Design review of a minibinder against Alicyclobacillus 8-oxo-dGTP diphosphatase

The surface that the binder covered on 8-oxo-dGTP diphosphatase from Alicyclobacillus ran across several strands and onto the neighboring loops and a helix. It mixed aliphatic and aromatic side chains with polar and charged ones. All the structures and outcomes described here came from computation, and none was measured at the bench.

Target sequence: MLIIVNCFAQIGGRVVMLQKPRRGWWVLPGGKVEPFEAWPEAARREMWEEAGLRVDGLRLRGVHLLRELGPDGEQHRLIAQFSADSAEGQLREVCTEGTLALIPPEDLARLPMDEGDRVMIRHTLWACRNGADTVFFGNFTYTADRDLLDWRMQPDVQGSAIPVEGRRGEDVVRR

Starting sequence of the 65-residue minibinder: MTKAEKKKKEMLEKYDKELISLYEEAQKSANGKFSSQKSADKAAEKANKAMSKLYEKGLIKWNRR

Backbone model:
Amino acid sequence: MLIIVNCFAQIGGRVVMLQKPRRGWWVLPGGKVEPFEAWPEAARREMWEEAGLRVDGLRLRGVHLLRELGPDGEQHRLIAQFSADSAEGQLREVCTEGTLALIPPEDLARLPMDEGDRVMIRHTLWACRNGADTVFFGNFTYTADRDLLDWRMQPDVQGSAIPVEGRRGEDVVRR
Amino acid sequence: MTKAEKKKKEMLEKYDKELISLYEEAQKSANGKFSSQKSADKAAEKANKAMSKLYEKGLIKWNRR
């Protein structure tokens, strides 16, 4: 199972985002954790490599278990999402992974984005805005084609909030 | 599939089950309310140890992308 980190960082109240070239999807800067690398170290390394930014005040905001349903069974990955209290340096225009931009938080809902990432980013943004010390634990289920089928988040601080695409999880599979 | 590939697949599946179990334990300790950085850091440490063990056994290779 892959362990992925990414980082929610802001410059002048705008979120550092990376647009992937193939499908034009927007992601947070991040990547695979290396062997013997702590998750915050990986987040700092990826922000420097992809965005050209030195981040400070990293806080773990979520640990998310993703499962992809395929013809050969389930595949899993973990995403550890951080926020940074500050980011400094000259933002790259492009990197090998795509194109960097600063996006106002109110515009994130309009970006082409994986719907699971949208859920994760909304919870991280909530924690940043409220000064919360919350770490969210999410469960996300996808088709083999990366369509989000189902998700749930613990704790559920956005239970009546506007949901993203995909069904909020029920505890039916515990039967 | 070769015998070696089957054995590697079985070991990776065992690793995945261990990590899922650690994740579920951390999620339950959050008790459906708020979790703490300390409980998340503990889960992260266990996950890193499990991944490093697979790397030492040659079951995964480091792959920069």

Each variant was made from, and compared with, the best binder up to that point, called the baseline. The first baseline was the starting design, which the calculation could not place on the target with confidence.

M51V and Y55F, made together in the binder's second helix, weakened predicted binding. One put a short, branched side chain in place of a flexible methionine, and the other removed a tyrosine hydroxyl. Neither design had a reliable pose, so contacts could not explain the loss, and the two mutations could not be judged separately.

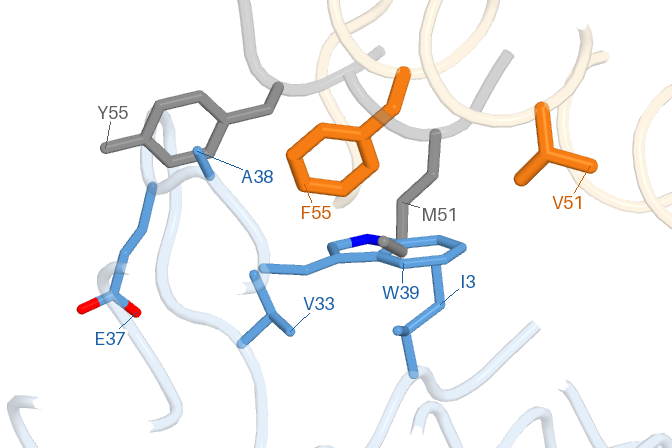
Binder mutations M51V and Y55F near target V33, E37 and W39, with the old binder overlaid on the new pose, old side chains in gray, new ones in orange and target residues in blue. These views use one predicted model apiece and draw its polar contacts as dashes; the discussion ignores those that don't recur across predictions.

N63R, in the loop at the binder's C-terminal end, left predicted affinity about the same. The longer, positively charged side chain did not settle where the binder sat, and the mutation was set aside.

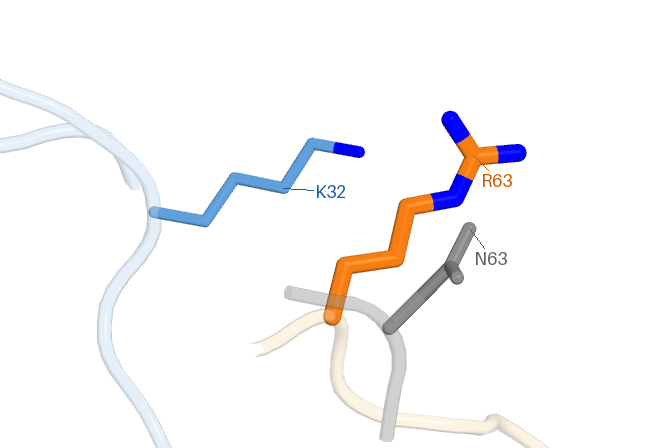
Binder mutation N63R beside target K32.

N48S, in the second helix, was predicted to be harmless but brought no gain. The binder's placement was uncertain with either the amide or the smaller hydroxyl, and asparagine stayed.

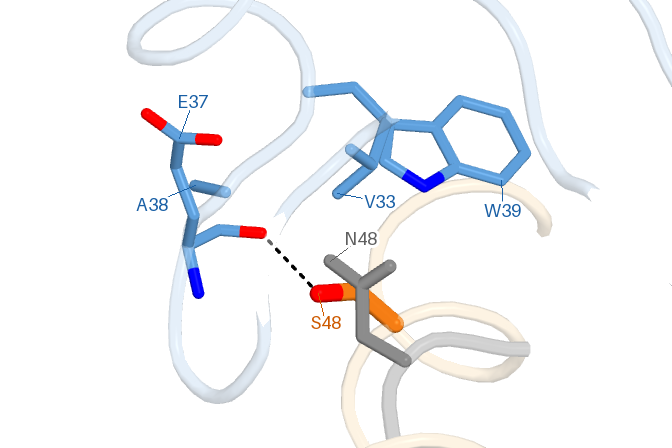
Binder mutation N48S with target V33, E37, A38 and W39.

With N63S in the terminal loop, the modelled interaction was essentially unchanged. The serine made no consistent contact with the target, and the baseline stood.

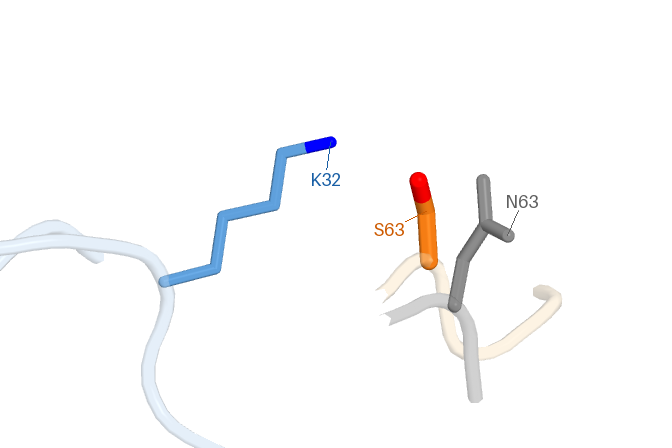
Binder mutation N63S beside target K32.

The pairing of A30V in the first helix with Y55V in the second was disfavored by the calculation. Valine generally suits helices less well than alanine, and Y55V also removed an aromatic ring. Either could have mattered, but there was no dependable pose to check against.

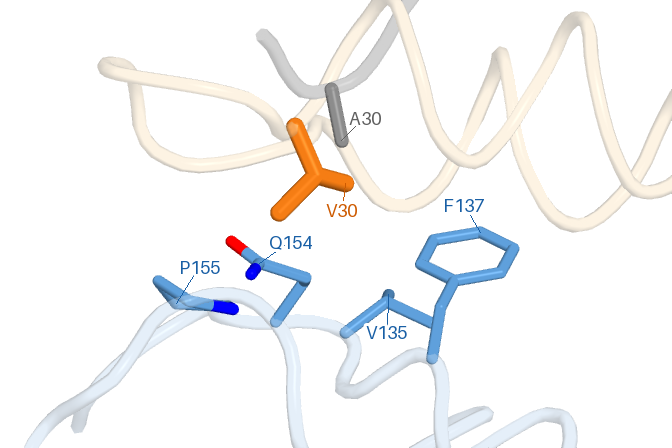
Binder mutation A30V with target V135, F137 and Q154.

A44I made no appreciable difference to predicted binding and was not kept. It added hydrophobic bulk to the second helix, yet the binder's position remained unresolved.

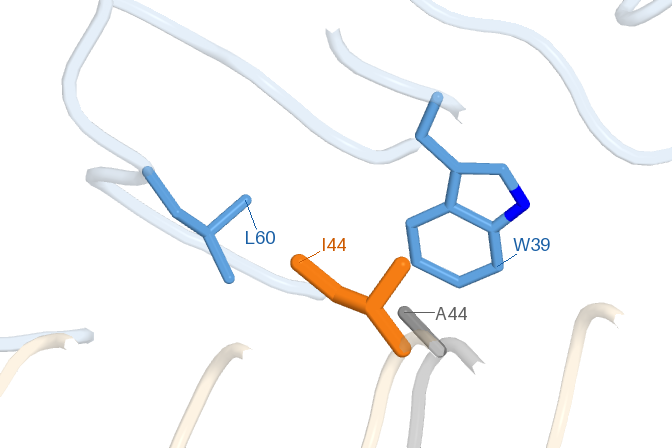
Binder mutation A44I with target W39 and L60.

Y23L decreased predicted affinity. This first-helix position kept a hydrophobic side chain but lost its ring and hydroxyl. No trustworthy contacts were available, before or after, to show why that was costly.

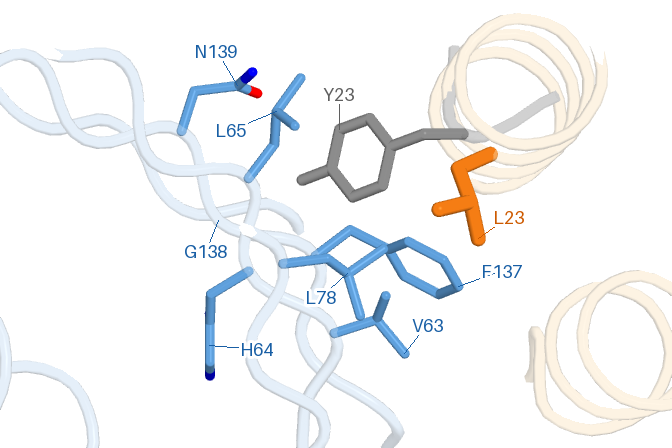
Binder mutation Y23L with target V63, L65, L78 and F137.

I20F, about a turn earlier in the same helix, was predicted to be harmful. A broad aromatic ring replaced a branched aliphatic group, but both complexes were too uncertain to reveal a cause.

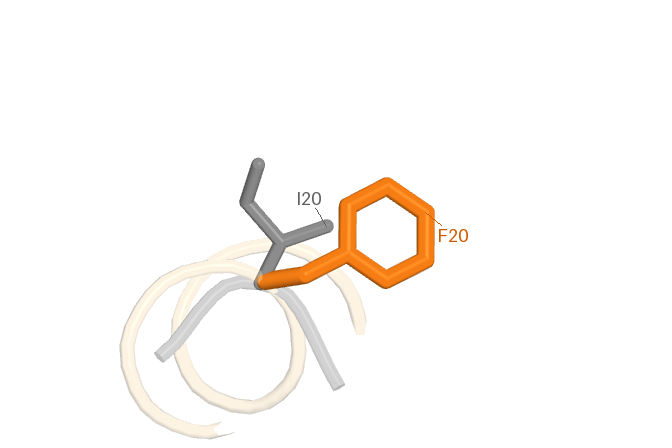
Binder mutation I20F, with the old binder overlaid on the new pose and no target residue near enough to draw.

With D16W, the modelled interaction got weaker. Exchanging a small acid on the first helix for a large indole still gave no convincing placement, so the result went unexplained. The starting design remained the baseline.

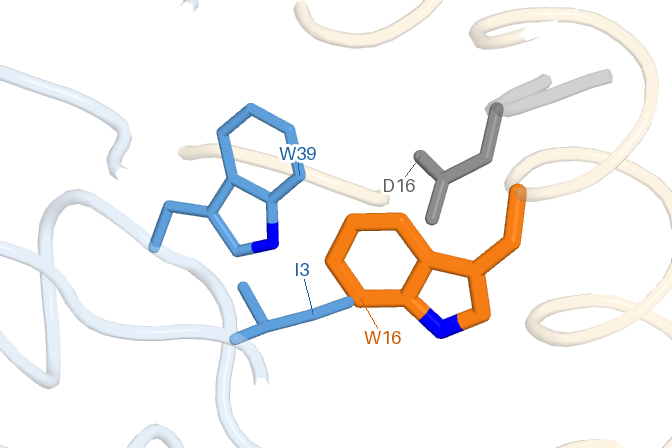
Binder mutation D16W near target I3 and W39, with the old binder overlaid on the new pose.

Q27K, in the first helix, made predicted binding much stronger. The binder now took up a well-defined pose, in which K27 lay against target F137 and Q154, hydrogen-bonded to target N139 and made a backbone hydrogen bond with target Q154. Lysine probably suited these strand residues because its long hydrocarbon stem can rest on an aromatic ring while its amine reaches a polar partner. This variant became the baseline, and K27 was carried forward.

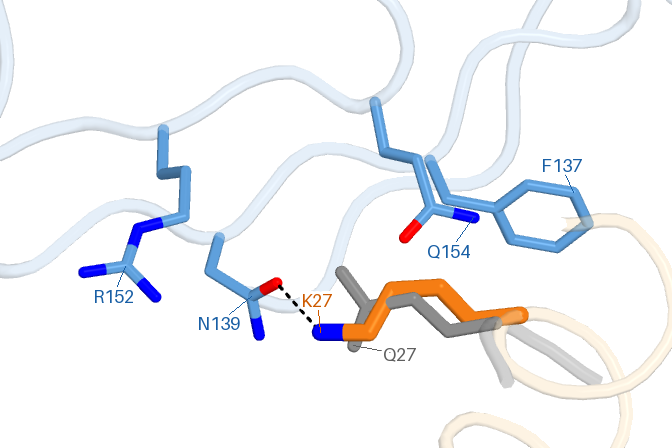
Binder mutation Q27K with target F137, N139, R152 and Q154.

Y23F was disfavored by the calculation. The binder's tyrosine had nestled among target V63, H64, L65, L78, F137 and N139, with hydrogen bonds to N139 and the backbone of target G138. Phenylalanine preserved the packing but lost those bonds, and binder S36 also lost its hydrogen bond to the backbone of target V135. Since only the hydroxyl was removed, this largely hydrophobic site appeared to reward a ring with a polar tip.

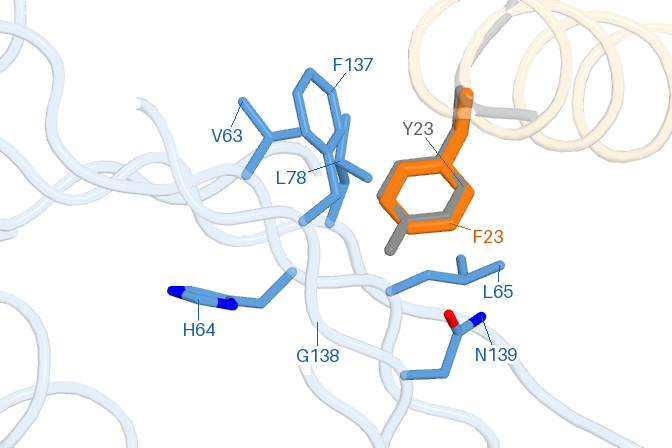
Binder mutation Y23F with target V63, L65, F137, G138 and N139.

Q37M, in the second helix, lowered predicted affinity. Glutamine had touched target V135 and hydrogen-bonded to the backbone of target L60, whereas methionine kept only the V135 contact. Farther away, binder Y15 lost its hydrogen bond to the backbone of target M1, binder S36 lost its bond to the backbone of target V135, and binder R64 lost a salt bridge with target E49. The amide may have helped seat the whole binder in a way that a nonpolar group of similar size could not.

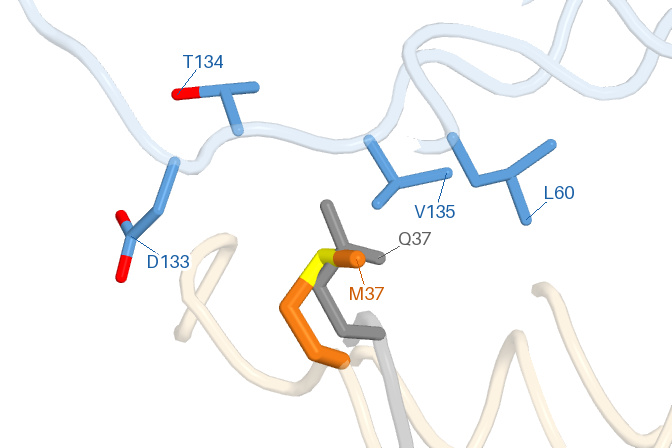
Binder mutation Q37M with target L60, D133, T134 and V135.

Combining Y15N in the first helix with R65Y at the C-terminus made the modelled interaction far weaker. In the baseline, binder Y15 rested on target M1 and hydrogen-bonded to its backbone. Binder R65 formed salt bridges with target E46, E49 and E50, despite lying near the like charge of target R45. The variant no longer had a reliable pose. Losing either the aromatic packing or the charge pairing could have been responsible, and their shares could not be separated.

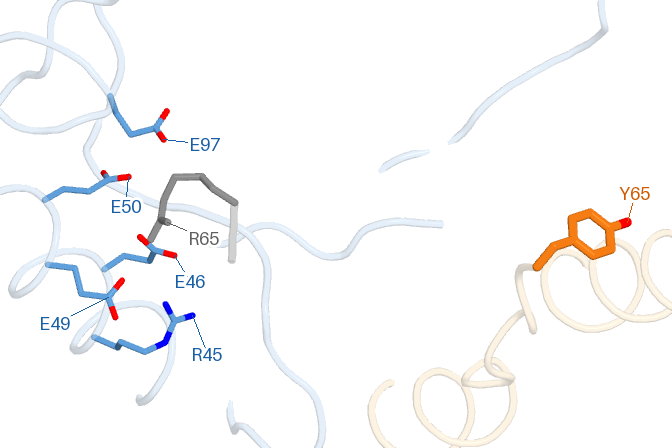
Binder mutation R65Y near target R45, E46, E49 and E50, with the variant overlaid on the earlier design's pose.

N31S, in the first helix, was predicted to be harmful. Asparagine had only grazed target Q154, and serine made no lasting contact, so the local change explained little. Elsewhere, the hydrogen bond from binder Y15 to the backbone of target M1 disappeared, as did the packing of binder M51 on target V33 and the salt bridge from binder R64 to target E49. This suggested a shift in how the binder sat, though its cause was unclear.

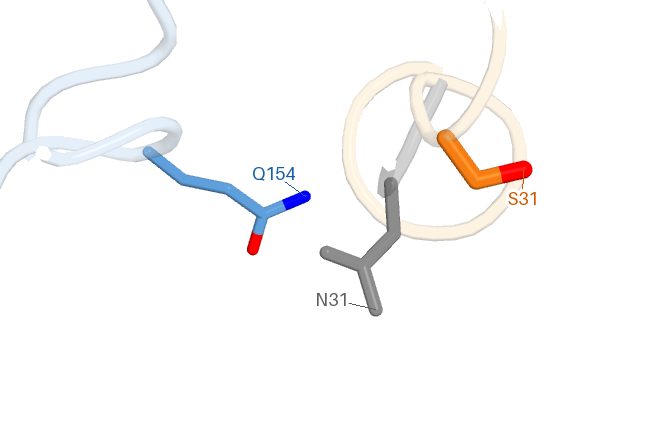
Binder mutation N31S beside target Q154.

Y23E with A40G decreased predicted affinity sharply. Binder Y23 had filled the site around target V63, L65 and F137, and binder A40 in the second helix had touched target V135, but the variant could not be placed with confidence. A carboxylate is costly to bury among hydrophobic groups, while glycine removes a packing methyl and tends to loosen a helix. Both were plausible causes, and neither was isolated.

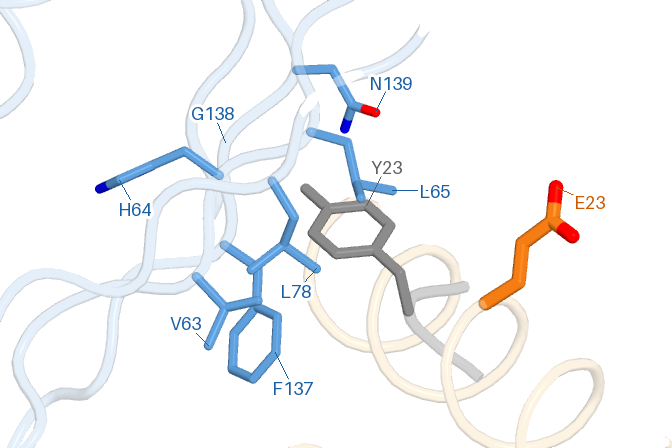
Binder mutation Y23E with target V63, H64, L65, L78 and F137.

D16F and Y23I together gave much weaker predicted binding. Binder D16 had lain against target M1 and hydrogen-bonded to its backbone, a bond that a phenylalanine side chain cannot make. Isoleucine at binder position 23 offered neither the flat ring nor the hydroxyl of tyrosine. The pose again became uncertain, which fitted a preference for tyrosine there, although D16F may have contributed. The baseline still carried Q27K alone.

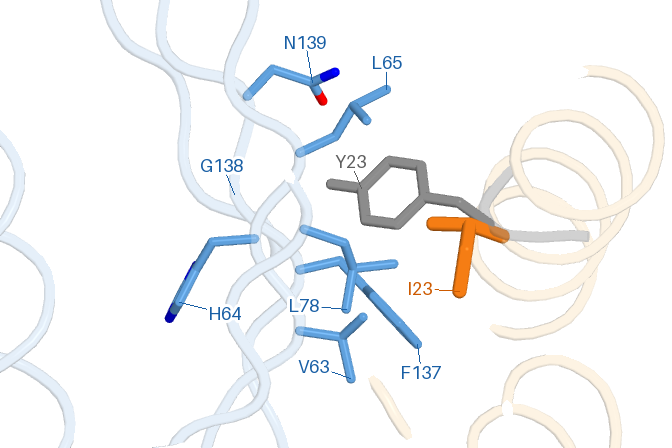
Binder mutation Y23I with target V63, L65, L78, F137 and N139.

A43F and N63R together increased predicted affinity greatly. Binder A43, in the second helix, had made no consistent contact, whereas phenylalanine reached target W39, V63 and L78. Binder N63 had only brushed target K32, and arginine put a like charge close to that lysine. Binder Y23 gained a hydrogen bond to the backbone of target V63 while giving up its bond and packing with target N139. Binder S36 gained packing on target V135, and binder L19 lost contact with target I3.

Filling hydrophobic space with F43 seemed the likelier source of the gain, since R63 made no obviously favorable contact and N63R alone had been neutral. However, that earlier comparison involved designs without a settled pose, and A43F was never tried alone, so the credit belonged to the pair. Both mutations were kept.

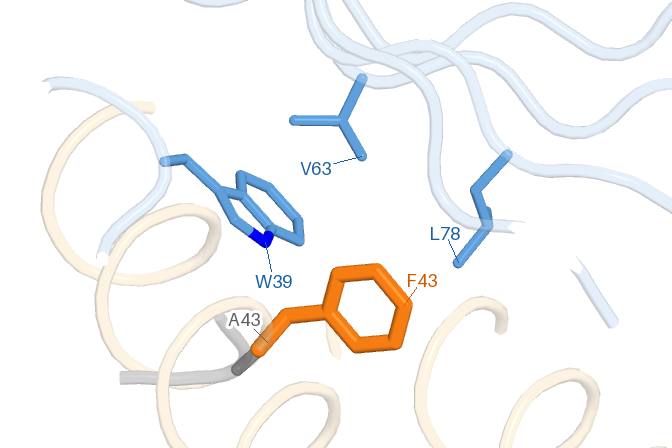
Binder mutation A43F with target W39, V63 and L78.

The best design overall therefore carried Q27K, A43F and N63R. Its predicted binding was far stronger than that of the starting design, and its interface was modelled with confidence.

Final sequence: MTKAEKKKKEMLEKYDKELISLYEEAKKSANGKFSSQKSADKFAEKANKAMSKLYEKGLIKWRRR

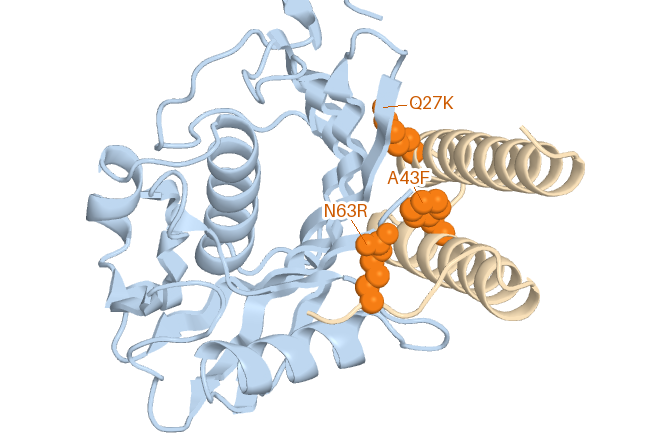
The whole final complex, with the target in pale blue, the binder in pale orange and the side chains changed by Q27K, A43F and N63R as orange spheres.

Taken together, the predictions favored a binder that covered the target's hydrophobic strand residues while also satisfying nearby polar groups. On the first helix, that meant tyrosine at position 23, with its ring among target V63, L65, L78 and F137 and hydrogen bonds to the backbone of target V63 and G138. It also meant lysine at position 27, spanning target F137, N139 and Q154. On the second helix, phenylalanine at position 43, favored in combination with R63, extended the packing to target W39.

Around that center, binder Y15 and D16 held target M1, binder L19 and I20 added aliphatic packing, and binder S36, Q37 and A40 gathered on target V135. Binder N48 hydrogen-bonded to target W39 and the backbone of target E37, while binder M51, S52, Y55 and W62 covered the target loop from V33 to F36. Binder R65 supplied a positive charge for target E49. Support for most of these side chains rested on modelled contacts or paired mutations, so their individual importance was less certain.

The calculation disfavored every variant that replaced binder Y23, even with phenylalanine. It also disfavored exchanging the amides of binder Q37 and N31 for methionine and serine respectively, and every variant that put an aromatic ring at binder position 16 or 20. Added hydrophobic bulk was thus not favored in general. It accompanied a predicted gain where a small side chain had fallen short of a hydrophobic patch on the target, and where the binder's Y23 and K27 were already in place.